Student: The target is carboxymuconolactone decarboxylase from Nocardia: MEARFKLFGNTVTTSFVKRLTMASKVVDESTLPEATYELVKIRASQINGCGYCTDMHTKDAAHAGESTVRINLVAAWREATVFTEPERAALALTEEATRLADGGHVSESTWEQIRKHYDDDQIGALLAAIAMINAWNRLNAIARTPAGDYVPGQWA

The starting minibinder is: STKRQRIFASFLDWAKANQVPDGAKVARLRKAVDTKPILTDAESEGILDLAEKYGPEVLMYFQ

All structures and binding outcomes here are computed predictions, not measurements.

What happens with I to T at position 7, F to Y at 11 and L to F at 48?

Tutor: Predicted affinity is about the same, so the starting design remains the current lead. The binder's F48 covers target K18, T21 and M22 as leucine did, and Y11 still meets target W155. The smaller T7 only grazes target G153.

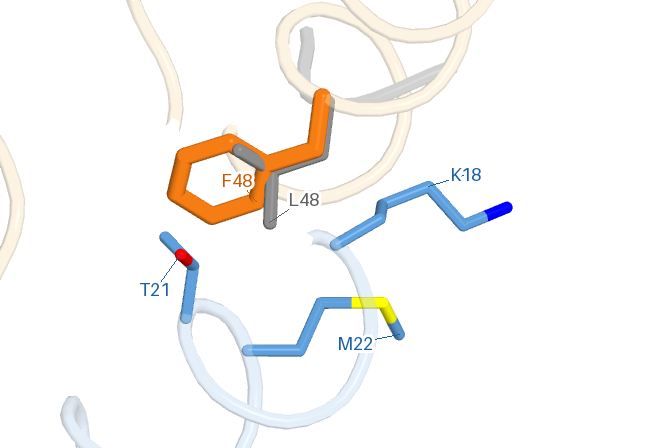
L to F at position 48 beside K18, T21 and M22, with the old side chain gray, the new orange and target residues blue. Each close-up shows one of several predicted models, with close polar atoms joined by dashes; the text counts only contacts that most of the models share.

Student: What about W to Y at position 14?

Tutor: The mutant ranks level with the current lead. Either ring rests against target W155, so the smaller aromatic seems sufficient.

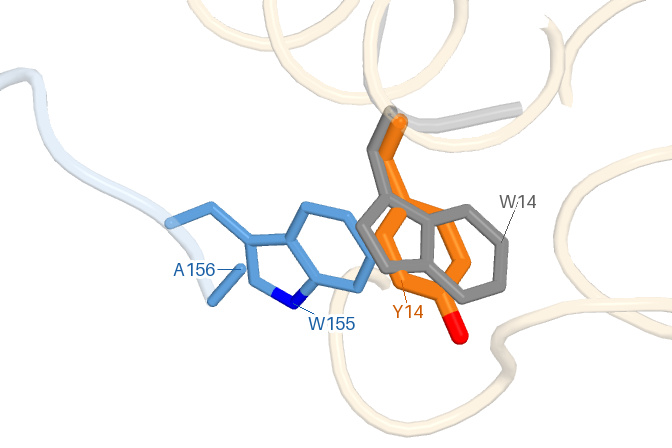
W to Y at position 14, with target W155 and A156.

Student: And T to N at position 2?

Tutor: Predicted binding hardly moves. This loop threonine only brushes target E34, and asparagine finds no steady partner, so little seems at stake.

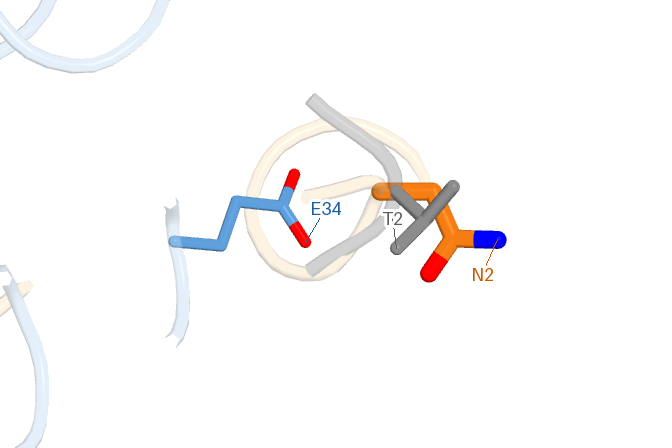
T to N at position 2, with target E34.

Student: How about R to Q at position 6, V to L at 58 and M to L at 60?

Tutor: That mutant is less likely to bind, by the model. Binder L60 keeps methionine's contacts with target L7, F8 and W136 but loses Y52, perhaps because a branched chain reaches less far. L58 still meets target W155, and position 6 stays peripheral. No substitution can be blamed individually.

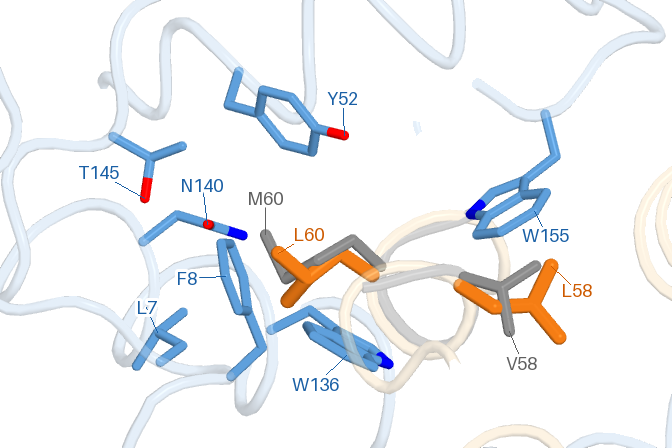
M to L at position 60 and V to L at 58, with target residues including F8, Y52, W136 and W155.

Student: What does R to Y at position 4 do?

Tutor: It leaves predicted affinity roughly unchanged. The arginine, in the binder's first helix, hydrogen-bonds to target S24 and the T21 backbone and forms a salt bridge with D28. Tyrosine keeps the T21 bond and lies along S24, K25 and D28, which may offset the lost charge pair.

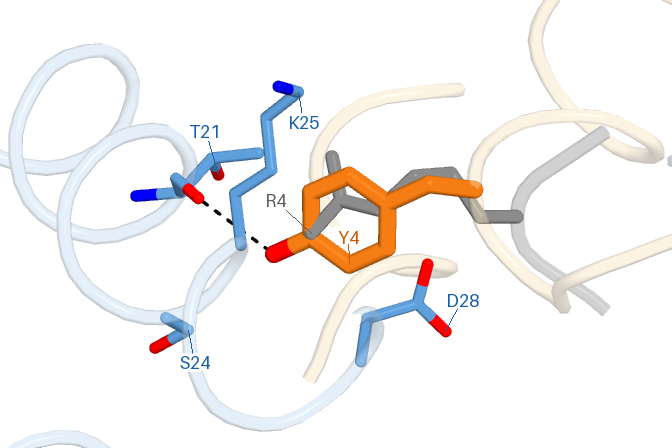
R to Y at position 4, with target T21, S24, K25 and D28.

Student: And I to Y at position 38, L to Q at 39 and Q to W at 63?

Tutor: They are predicted to diminish binding sharply, and no reliable pose emerges. In the current lead, binder I38 and L39 meet target E29 and K25, while Q63 nestles against target Y52, M56 and W136 and hydrogen-bonds to N140. Tryptophan might crowd that site, though the loop substitutions could also be responsible.

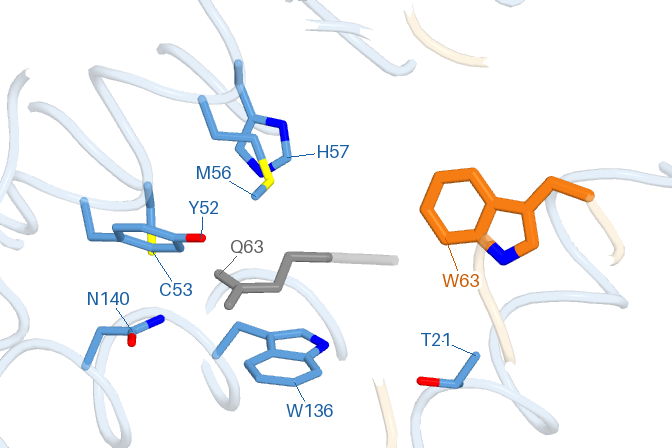
Q to W at position 63, overlaid on the earlier pose, with target residues including Y52, M56, W136 and N140.

Student: What about L to F at position 59?

Tutor: Predicted affinity is higher, and this mutant becomes the current lead. In the binder's fourth helix, leucine contacts target V17 and K18. Phenylalanine keeps both and also reaches target F8, so the larger ring probably fills this greasy patch better.

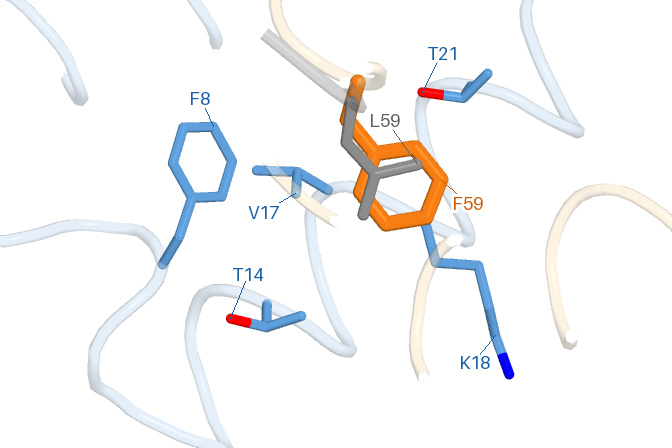
L to F at position 59, with target F8, T14, V17, K18 and T21.

Student: And G to N at position 55?

Tutor: It ranks about the same, so it is not kept. Asparagine in this loop leans on target W155, which glycine scarcely reaches, and binder R6, I7 and Y61 gain contacts with the target's tail. These additions bring no clear predicted benefit.

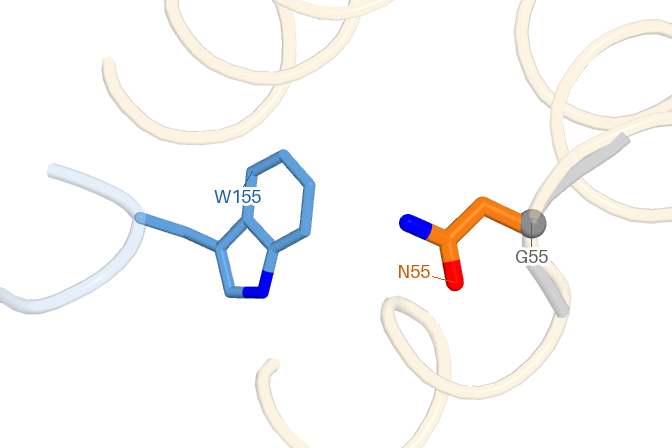
G to N at position 55, with target W155.

Student: How about F to A at position 59, M to F at 60 and Y to F at 61?

Tutor: This mutant is far less likely to bind, by the model. Binder A59 loses target F8, V17 and K18. F60 leaves target F8 and Y52 for W155, and F61 keeps W155 but loses Y150 and Q154. Together they appear to unseat the fourth helix.

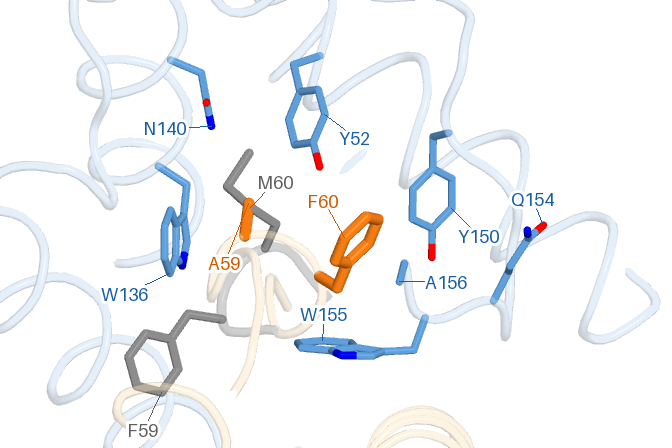
M to F at position 60 and F to A at 59, with target residues including Y52, W136 and W155.

Student: What follows from E to D at position 45, L to K at 48 and Y to V at 61?

Tutor: Predicted affinity is much lower, with no dependable pose. Binder E45 had little contact to lose, but lysine at 48 would put a positive charge near target K18 and M22, and valine at 61 may be too short for target Y150 and W155. Their separate effects are unknown.

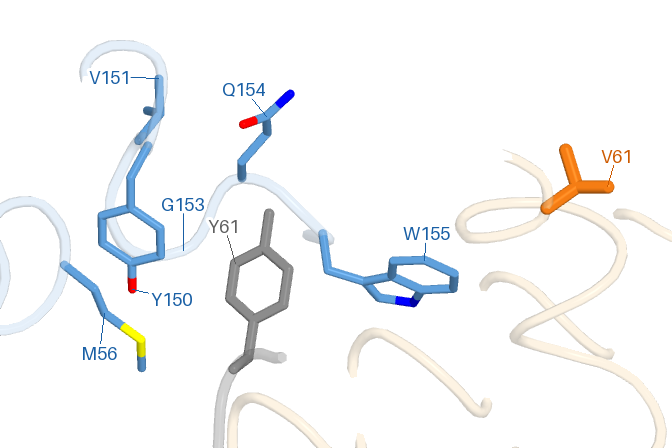
Y to V at position 61, overlaid on the earlier pose, with target residues including Y150, Q154 and W155.

Student: And E to V at position 45?

Tutor: It ranks worse. Valine sits against target M22 more than glutamate did, so the contacts don't explain the result. One possibility is that valine, a poorer helix former, unsettles the binder's third helix.

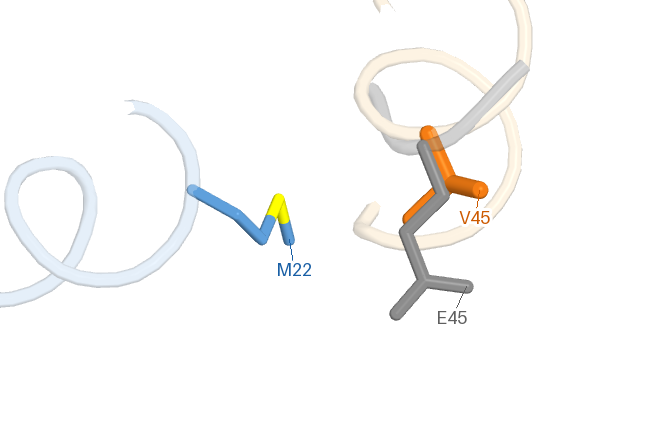
E to V at position 45, with target M22.

Student: What about Y to K at position 61?

Tutor: Predicted binding holds about steady, and the current lead stays. Lysine loses tyrosine's contact with target Q154 but still lies along Y150 and W155, and it hydrogen-bonds to the V151 backbone. Its long chain apparently stands in for the ring.

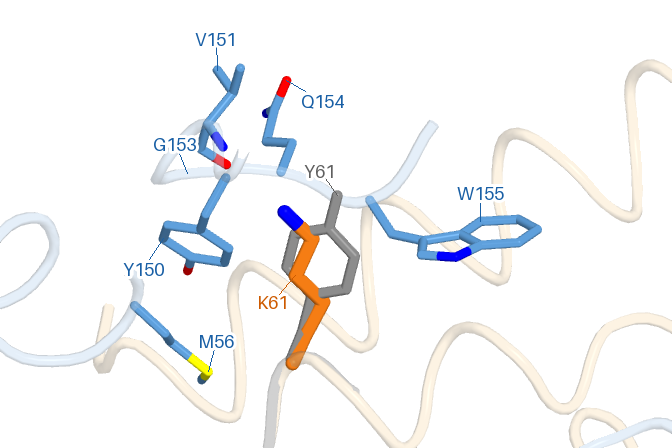
Y to K at position 61, with target residues including Y150, V151 and W155.

Student: And D to A at position 41?

Tutor: This substitution is predicted to diminish binding. The third-helix aspartate forms a salt bridge with target K25 and rests on M22. Alanine hardly reaches either, which likely accounts for the loss.

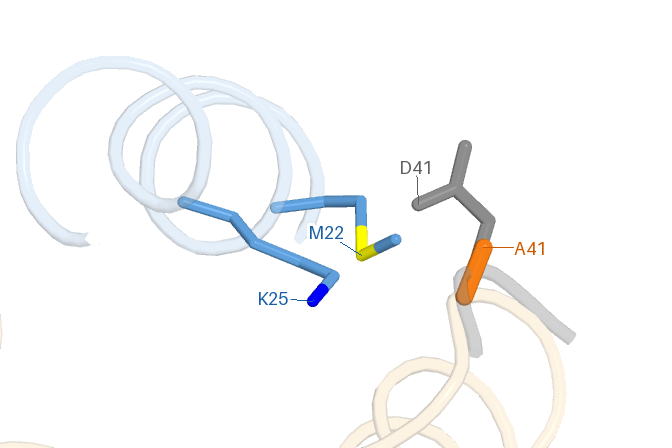
D to A at position 41, with target M22 and K25.

Student: How about F to N at position 11, L to N at 39 and V to Y at 58?

Tutor: The mutant ranks far worse and has no trustworthy pose. Binder F11 and V58 both contact target W155, so a small polar residue at one and a bulky ring at the other may spoil that fit. Position 39 bonds to target K25 through its backbone, leaving the side chain's role unclear.

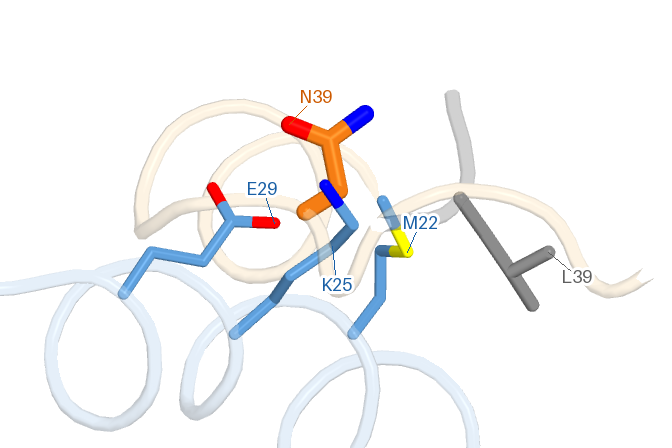
L to N at position 39, overlaid on the earlier pose, with target M22, K25 and E29.

Student: And L to D at position 39, S to V at 44 and F to Q at 59?

Tutor: Predicted affinity falls steeply. Binder D39 keeps the backbone bond to target K25, and V44 still meets M22 and K25. Polar Q59 retains target F8 but loses V17 and K18, while binder R4 loses its hydrogen bonds. Losing the ring is a plausible cause, though it isn't isolated.

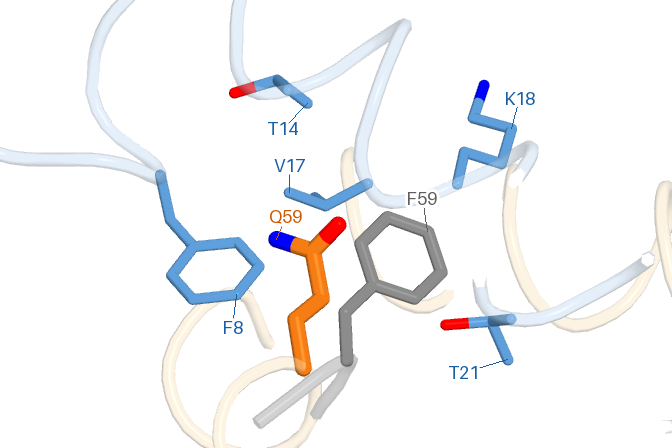
F to Q at position 59, with target F8, T14, V17, K18 and T21.

Student: What does R to Q at position 4 do?

Tutor: It makes the design less likely to bind, by the model. Glutamine only skims target T21, S24, K25 and D28, giving up arginine's hydrogen bonds and salt bridge. Since tyrosine was tolerated, reach and contact area seem to matter more than charge.

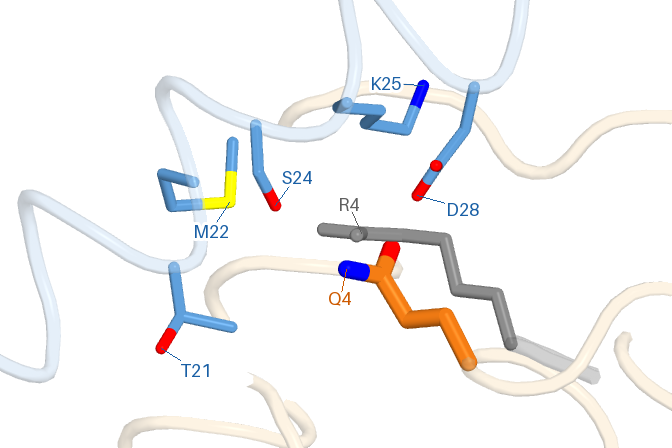
R to Q at position 4, with target residues including T21, S24, K25 and D28.

Student: What about F to Y at position 8, I to R at 38 and G to N at 55?

Tutor: Together they are predicted to boost binding, and this mutant becomes the current lead. Binder R38 lies against target E29, which isoleucine only brushed in the previous lead. The opposite charges may help, though no salt bridge appears. Neither ring at binder position 8 has steady target contact, and N55 alone was neutral, so the credit cannot be assigned.

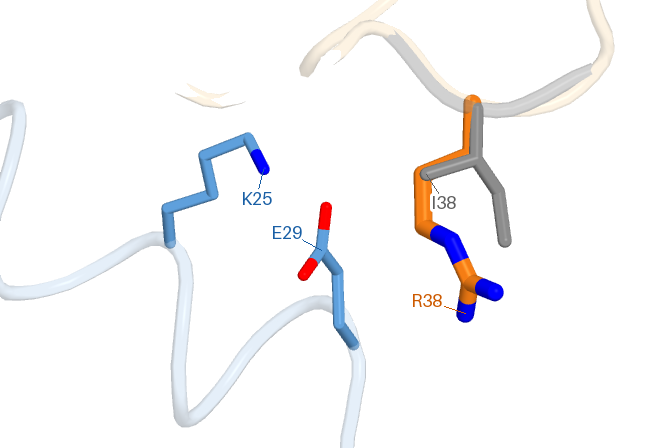
I to R at position 38, with target K25 and E29.

Student: Which design is best overall?

Tutor: This one, which carries Y8, R38, N55 and F59 and ranks far better than the start, with a confidently predicted interface: STKRQRIYASFLDWAKANQVPDGAKVARLRKAVDTKPRLTDAESEGILDLAEKYNPEVFMYFQ

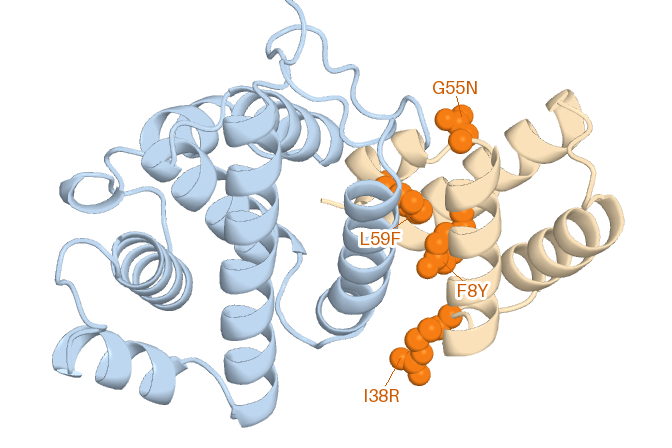
The final complex, with the target pale blue, the binder pale orange and side chains differing from the start as orange spheres.

Student: So what does this target want from a binder?

Tutor: The predictions favor hydrophobic cover for target F8, V17, K18, T21 and M22. Phenylalanine beats leucine at binder position 59, and either seems to serve at 48. Binder M60 and Q63 fit beside target Y52 and W136. Target W155 is surrounded by binder V58, aromatics at 11 and 14, and tyrosine or lysine at 61.

Among polar contacts, the modelled interface pairs binder D41 with target K25, and binder D49 and E52 with target K18. Position 4 favors a far-reaching arginine or tyrosine near target D28.

The predictions argue against Q4, A41 and V45 in the binder. More tentatively, since these came in combinations, they discourage small or polar residues at 59, lysine at 48, replacing M60, and a bulky ring at 63.